The starting design was a 122-residue nanobody, and it sat with all three of its CDR loops against a MafI family immunity protein from Streptococcus. The structures and the effects on binding that follow were all computed, so take them as a model's educated guesses, not as measurements.

Here is the target: MILQCEALISEVVLEYKVSIPPADYNTINNYLAHGEWGLAFELLCTVLEQDEIRITSVNYEKLVKLGTYFEYDSILWDGIQIVYSK

And here is the nanobody as it began: QVQLQESGGGLVQAGGSLRLSCAASGTFYSIRIMGWYRQAPGKERELVASIFSNGLAEYADSVKGRFTISRDNAKNTVYLQMNSLKPEDTAVYYCAVDDLSGEHGSYQEVYWGQGTQVTVSS

This is the structural model for those sequences.
Amino acid sequence: MILQCEALISEVVLEYKVSIPPADYNTINNYLAHGEWGLAFELLCTVLEQDEIRITSVNYEKLVKLGTYFEYDSILWDGIQIVYSK
Amino acid sequence: QVQLQESGGGLVQAGGSLRLSCAASGTFYSIRIMGWYRQAPGKERELVASIFSNGLAEYADSVKGRFTISRDNAKNTVYLQMNSLKPEDTAVYYCAVDDLSGEHGSYQEVYWGQGTQVTVSS
Repeated sequence: MILQCEALISEVVLEYKVSIPPADYNTINNYLAHGEWGLAFELLCTVLEQDEIRITSVNYEKLVKLGTYFEYDSILWDGIQIVYSK
Repeated sequence: QVQLQESGGGLVQAGGSLRLSCAASGTFYSIRIMGWYRQAPGKERELVASIFSNGLAEYADSVKGRFTISRDNAKNTVYLQMNSLKPEDTAVYYCAVDDLSGEHGSYQEVYWGQGTQVTVSS
């Protein structure tokens, strides 16, 4: 598989489960279960930005690949905060 | 419903260059990713390089600085320029494309070429 959309989205969602509101977590996973990968990605990016959930650069790169793949405008993820480790 | 036509493989001495081409035709919605994989005898197929429709490219560490991927969206064709070839680059090279449909990304189909042999002699 060139790009495994469900797996990439799931990895990010699971890593930040503690910080993601439970209702949004459930909605994202429901989108994934029904093959609505674009909707899952949109909601994930929205939640990460609105709730100011800081993510690693590795996970941010997953979002860039997904957004590029879905051909979304980069504004959807360019406001997400990144945690840089030394 | 996508047909891939690969070309450009062959035998070359170490230090040489080859250029692979792969043209996609047939029925598709939107080819989002085009790329090259390779498989040497007894090894797993590995990613060599891939490129998104907007030109964003990724490379395996083993080929960075030596290989360049590009695509022509008007022709639905992907290219791999392979420079400074080494015997360890010897493999069957497979073209792959990713066709995505559905407003919310509901249908993904991956198509593979038949493969073209690249042999680098020492």

We'll number straight along each chain, without an antibody scheme. In CDR1, R32 lay against the target's Y69, hydrogen-bonded to its backbone and formed a salt bridge with the target's E71, while I33 touched the target's I2, L3 and Y69. In CDR2, F52 rested on the target's T68 and Y69, S53 hydrogen-bonded to its E71, and E58 paired with its K65. From CDR3, D98 and Q108 both hydrogen-bonded to the target's Y69, L100 covered that ring and the adjoining F70, and A96 and V110 met the target's N-terminus.

Each round began from the best design so far, and the first tried F52->N + E58->Q. Relative to the starting design, the pair was predicted to disfavor complex formation. The binder no longer settled into a reliable pose. Asparagine offers the target's T68 and Y69 far less surface than a ring, and glutamine has no charge to pair with its K65, so either change could have been responsible.

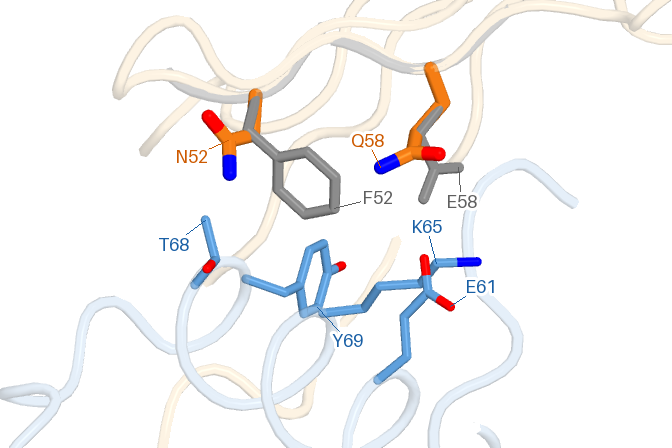
The binder's F52->N + E58->Q, laid onto the earlier pose, with old side chains in gray, new ones in orange and the target's E61, K65, T68 and Y69 in blue. In every panel, a dashed line is a polar contact in that particular model; the text counts only contacts that most of the models share.

In round two, the variant F52->Y + L56->M + H104->K gave a predicted gain in affinity. Y52 kept the ring on the target's T68 and Y69. Where L56 had only grazed the target's T68, the longer, more flexible M56 lay against both that residue and K65. K104, like the histidine, made a backbone hydrogen bond with the target's G38 and touched its L39. The methionine's extra packing is a tempting explanation, but it was never tested alone. All three changes were carried forward.

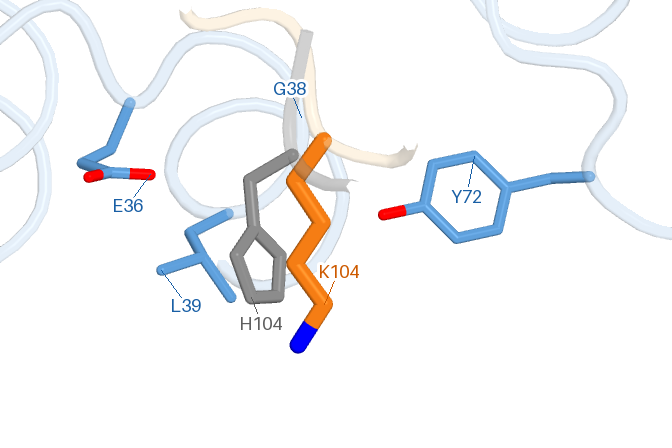
The binder's H104->K, beside the target's E36, G38, L39 and Y72.

With G105->Y, in round three, the modelled association seemed to deteriorate. The glycine had just brushed the target's G35 and W37, and with tyrosine there the binder could not be placed with confidence. Perhaps so large a ring was hard to accommodate at this point in CDR3.

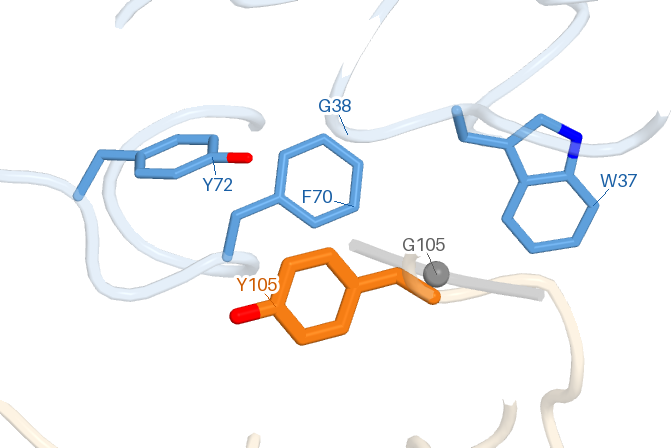
The binder's G105->Y, with the target's W37, G38, F70 and Y72.

Round four brought S53->R + D99->E, which, relative to the best design so far, was predicted to favor complex formation. The serine's hydrogen bond to the target's E71 became a salt bridge, putting a second binder arginine on that carboxylate. E99 lightly touched the target's Y69, where D99 had made no lasting contact. The new charge pair seems the likelier contributor, though the two changes came together. Both stayed.

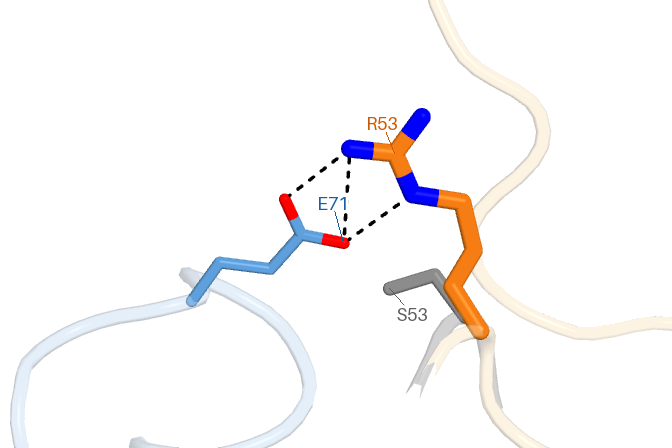
The binder's S53->R and the target's E71.

In round five, G105->V produced a gain in predicted affinity. Glycine had only skimmed the target's W37 and F70, whereas valine settled against its G35. Next door, the binder's S106 gained a backbone-to-backbone hydrogen bond with that G35 and leaned on the target's W37. A compact, branched side chain may have steadied the loop in a useful shape, as neither glycine nor tyrosine could. The valine was kept.

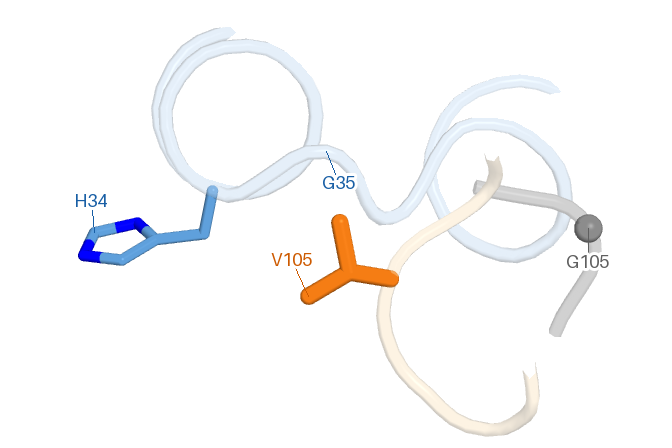
The binder's G105->V near the target's H34 and G35, with the old binder laid onto the new pose.

With R32->M + I33->V + V110->M, in round six, the computed association deteriorated sharply. No dependable pose emerged. Methionine could not reproduce R32's salt bridge to the target's E71, valine shortened the side chain facing the target's I2 and Y69, and M110 put a longer one by its M1 and I2. We can't divide the blame among them.

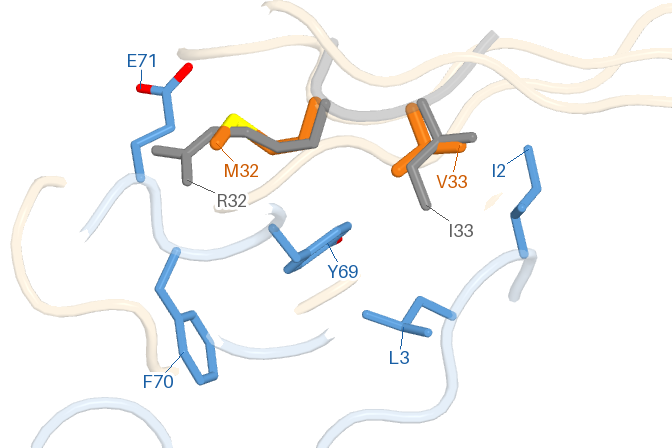
The binder's R32->M + I33->V, with the target's I2, L3, Y69, F70 and E71.

Round seven tried R32->W + I33->Y, which was predicted to strongly disfavor complex formation compared with the best design so far. Again the binder's position was uncertain. Two bulky rings replaced the residues that had fitted around the target's Y69, so crowding, the lost charge opposite its E71, or both may have mattered.

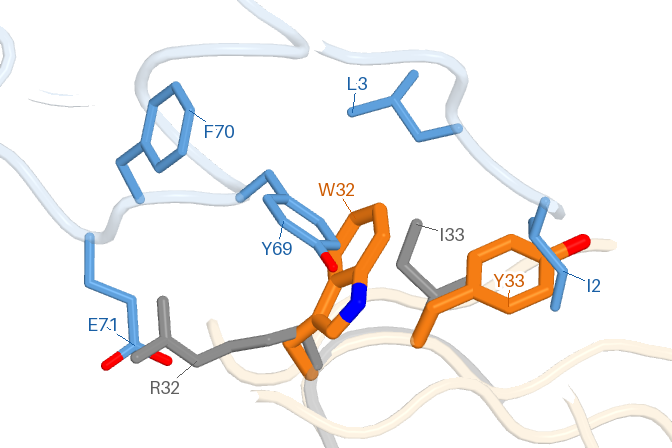
The binder's R32->W + I33->Y, laid onto the earlier pose beside the target's I2, L3, Y69, F70 and E71.

In round eight, Y52->Q + E58->T + V97->M gave a large loss of predicted affinity. There was no trustworthy pose to inspect. As in round one, the ring on the target's T68 and Y69 vanished along with the charge facing its K65, and this time a valine at the edge of the target's I2 was enlarged as well.

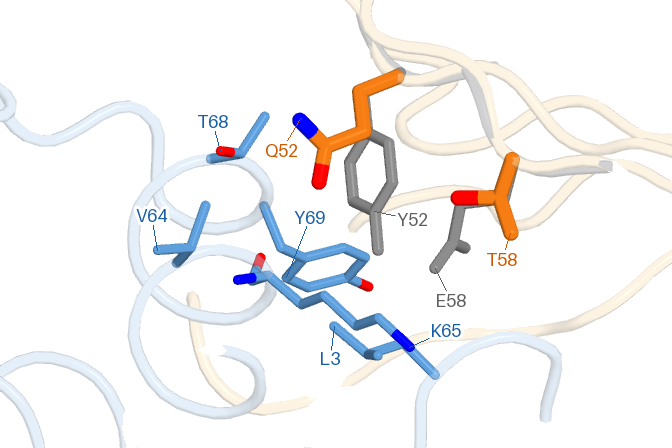
The binder's Y52->Q + E58->T, laid onto the earlier pose with the target's L3, V64, K65, T68 and Y69.

With R32->K + E58->D + V110->E, in round nine, the modelled association seemed to weaken. K32 kept the salt bridge to the target's E71 but lost the hydrogen bond to its Y69 backbone. D58, one carbon shorter than glutamate, hardly reached the target's K65. E110 added hydrogen bonds to the backbone of the target's M1 and I2, and the nearby packing shifted, with the binder's I33 moving from I2 to M1 and its Q108 no longer resting on the target's M1 or Y69. It appears that preserving charge at 32 and 58 did not preserve reach and geometry, though E110 may share responsibility.

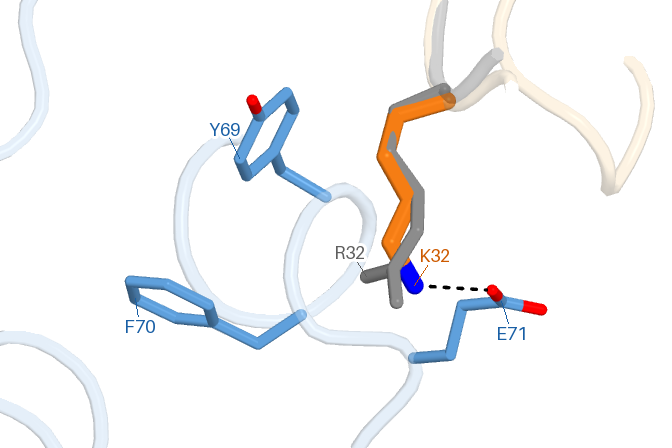
The binder's R32->K, with the target's Y69, F70 and E71.

Round ten tried M56->N + E58->Y, and against the best design so far it was expected to make complex formation much less favorable. The model found no convincing placement. Both old residues had lain on the target's K65, and a short amide and an uncharged ring presumably replaced neither the methionine's packing nor the glutamate's salt bridge.

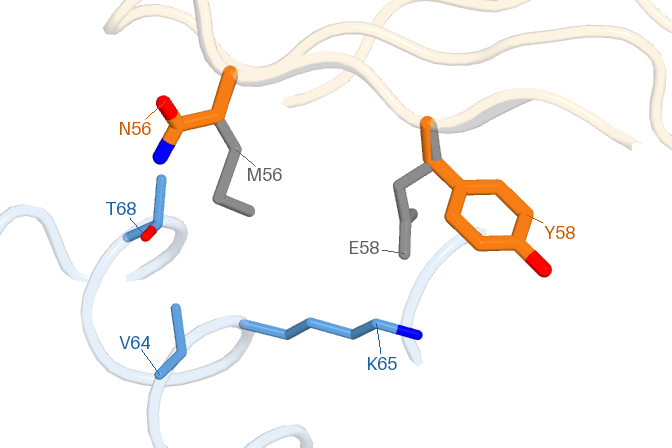
The binder's M56->N + E58->Y, laid onto the earlier pose by the target's V64, K65 and T68.

In round eleven, Y52->W on its own brought a large drop in predicted affinity. Tyrosine had rested on the target's T68 and Y69, but with tryptophan the pose became uncertain. Being aromatic was apparently not enough, and the larger double ring may have fitted this helix poorly.

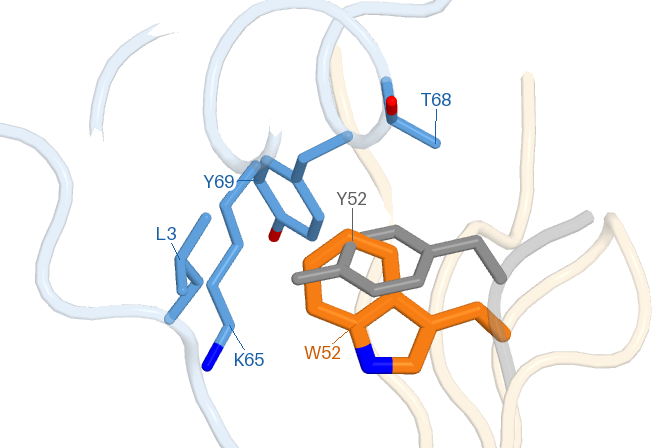
The binder's Y52->W, with the target's L3, K65, T68 and Y69.

With R32->H + Y52->W + L100->Y, in round twelve, the computed association worsened greatly. This time we do have a pose to look at. H32 kept the hydrogen bond to the target's Y69 backbone but made no salt bridge with its E71. W52 spread onto the target's K65, while the binder's M56 lost both K65 and T68, as if the tryptophan had displaced it. Y100 added the target's W37 to the leucine's contacts. So larger side chains touched more of the target without making a better design.

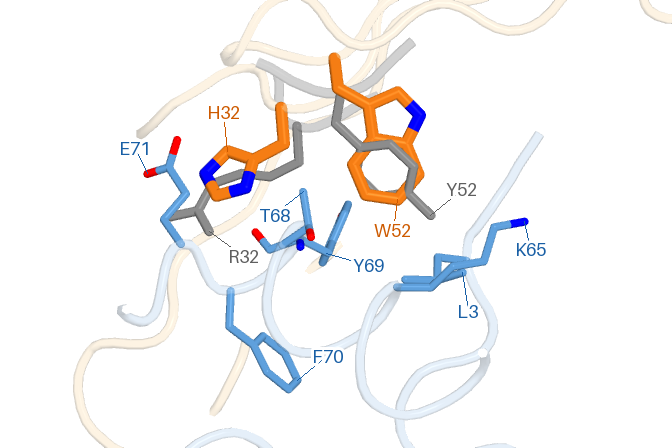
The binder's R32->H + Y52->W, with the target's L3, K65, T68, Y69, F70 and E71.

Round thirteen's single change, V97->H, was predicted to strongly disfavor the complex relative to the best design so far. Both residues only grazed the target's I2, and the differences lay elsewhere. The binder's V105 moved from the target's G35 to its F70, and S106 lost its hold on the target's G35 and W37, although R32 gained a hydrogen bond to that F70's backbone. This suggests that V97 helped to shape CDR3.

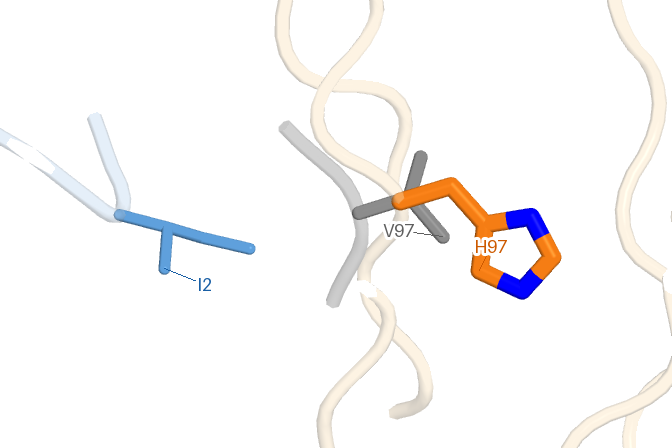
The binder's V97->H and the target's I2.

In round fourteen, the variant Y52->L showed a large predicted loss of affinity. With the ring gone from the target's T68 and Y69, no well-defined pose remained. Leucine is hydrophobic but not flat, and taken with the tryptophan result, this points to a preference for a single aromatic ring.

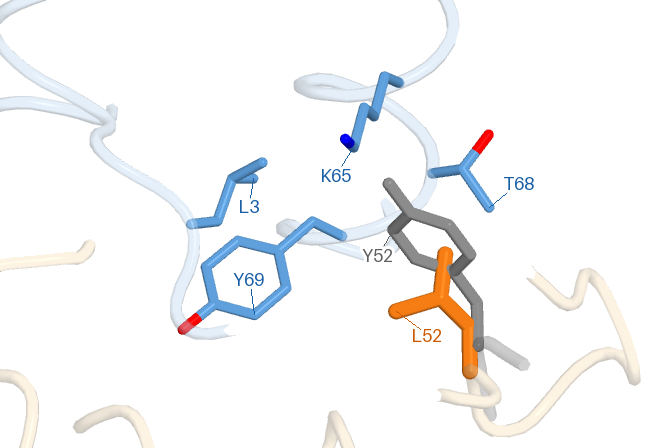
The binder's Y52->L, with the target's L3, K65, T68 and Y69.

With E58->T + S106->A, in round fifteen, the modelled association fell off steeply. The binder could not be reliably positioned. S106 had touched the target's W37 and bonded to its G35 through the backbone, which alanine could in principle still do. Threonine could not keep the salt bridge to the target's K65, making it the stronger suspect, though an unproven one.

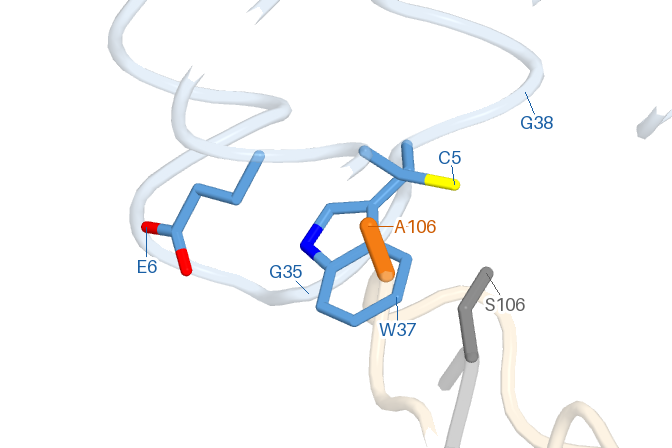
The binder's S106->A, laid onto the earlier pose near the target's C5, E6, G35, W37 and G38.

Round sixteen tried Y29->S, which was predicted to favor complex formation over the best design so far. Neither residue made lasting contact with the target. The binder's Y52 did pick up the target's K65, but the contacts don't really explain this result. The serine was carried forward.

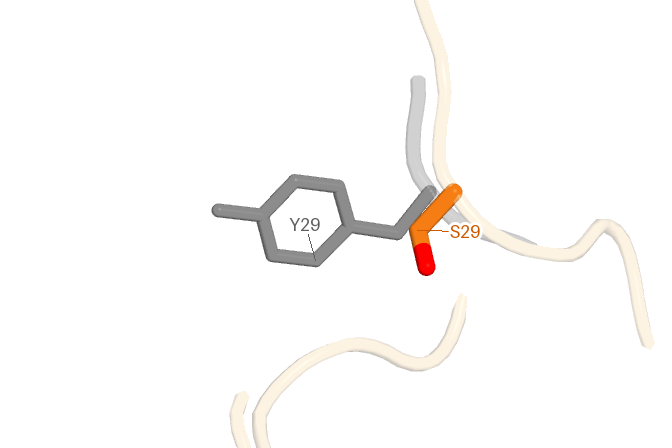
The binder's Y29->S, with no target residue close enough to be drawn.

In round seventeen, R32->L + I33->R + D98->Q led to a large loss in predicted affinity. No credible pose was left. All three old residues had touched the target's Y69, and D98 had hydrogen-bonded both to it and to the target's L3 backbone. Removing two charges and putting a new one at a hydrophobic contact probably disrupted that network.

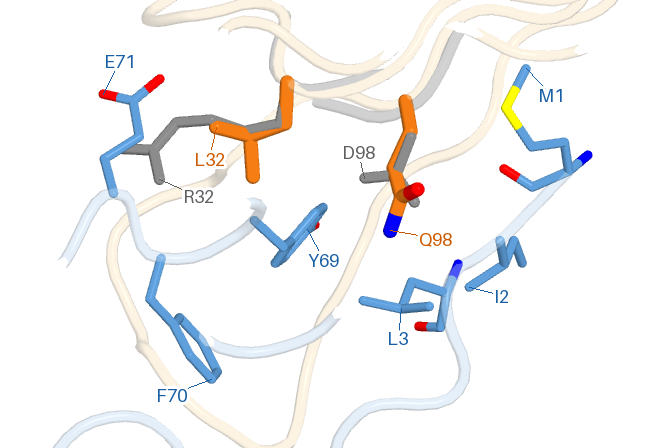
The binder's R32->L + D98->Q, laid onto the earlier pose with the target's M1, I2, L3, Y69, F70 and E71.

With V105->L + S106->M + Q108->L, in round eighteen, the computed association deteriorated markedly. L105 came away from the target's G35, and M106 lost the serine's backbone bond there. L108 touched the target's M1 and W37 but could not make glutamine's hydrogen bonds to its L3 and Y69. Greasier side chains apparently did not make up for those polar contacts.

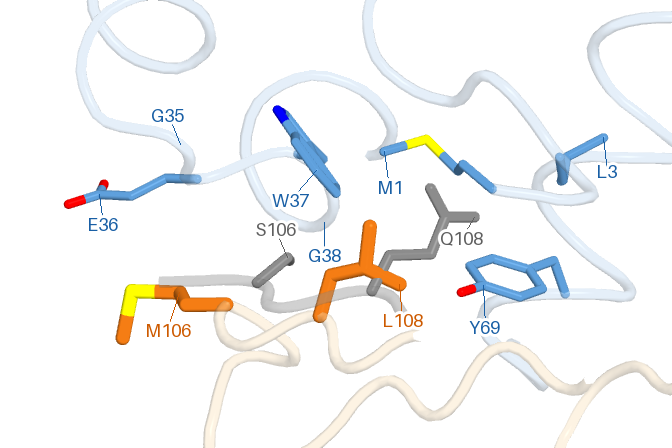
The binder's S106->M + Q108->L, with the target's M1, L3, G35, E36, W37, G38 and Y69.

The best design overall was therefore the one from round sixteen, carrying Y29->S + F52->Y + S53->R + L56->M + D99->E + H104->K + G105->V. It was predicted to bind far better than the start, and its interface was modelled with confidence.

Here is its sequence: QVQLQESGGGLVQAGGSLRLSCAASGTFSSIRIMGWYRQAPGKERELVASIYRNGMAEYADSVKGRFTISRDNAKNTVYLQMNSLKPEDTAVYYCAVDELSGEKVSYQEVYWGQGTQVTVSS

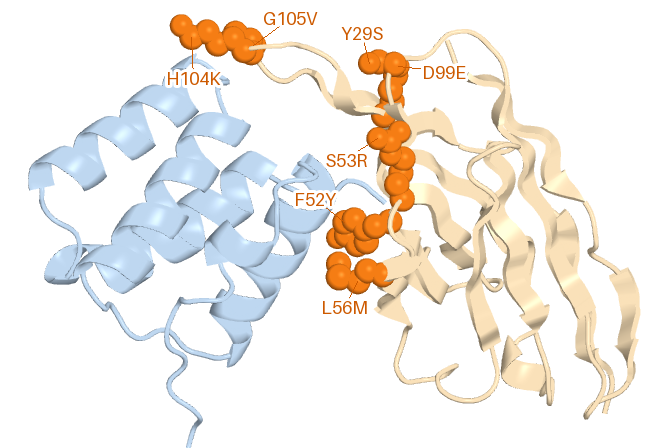
The whole final complex, with the target in pale blue, the binder in pale orange and the side chains that differ from the start as orange spheres.

So what did this target want from a binder? The predictions favored surrounding its Y69, with hydrophobic packing from the binder's I33 and L100, hydrogen bonds from R32, D98 and Q108, and a single aromatic ring at 52. On either side they favored complementary charges with enough reach: arginines at 32 and 53 for the target's E71, and glutamate at 58, alongside methionine at 56, for its K65. In CDR3 they favored valines at 97 and 105, which seemed to hold the backbone of S106 against the target's G35. They argued against tryptophan or leucine at 52, histidine at 97 and tyrosine at 105, each tested alone. And, on the less direct evidence of combined changes, they argued against shortening or neutralizing the binder's R32 and E58, or trading away the hydrogen bonds of its D98 and Q108.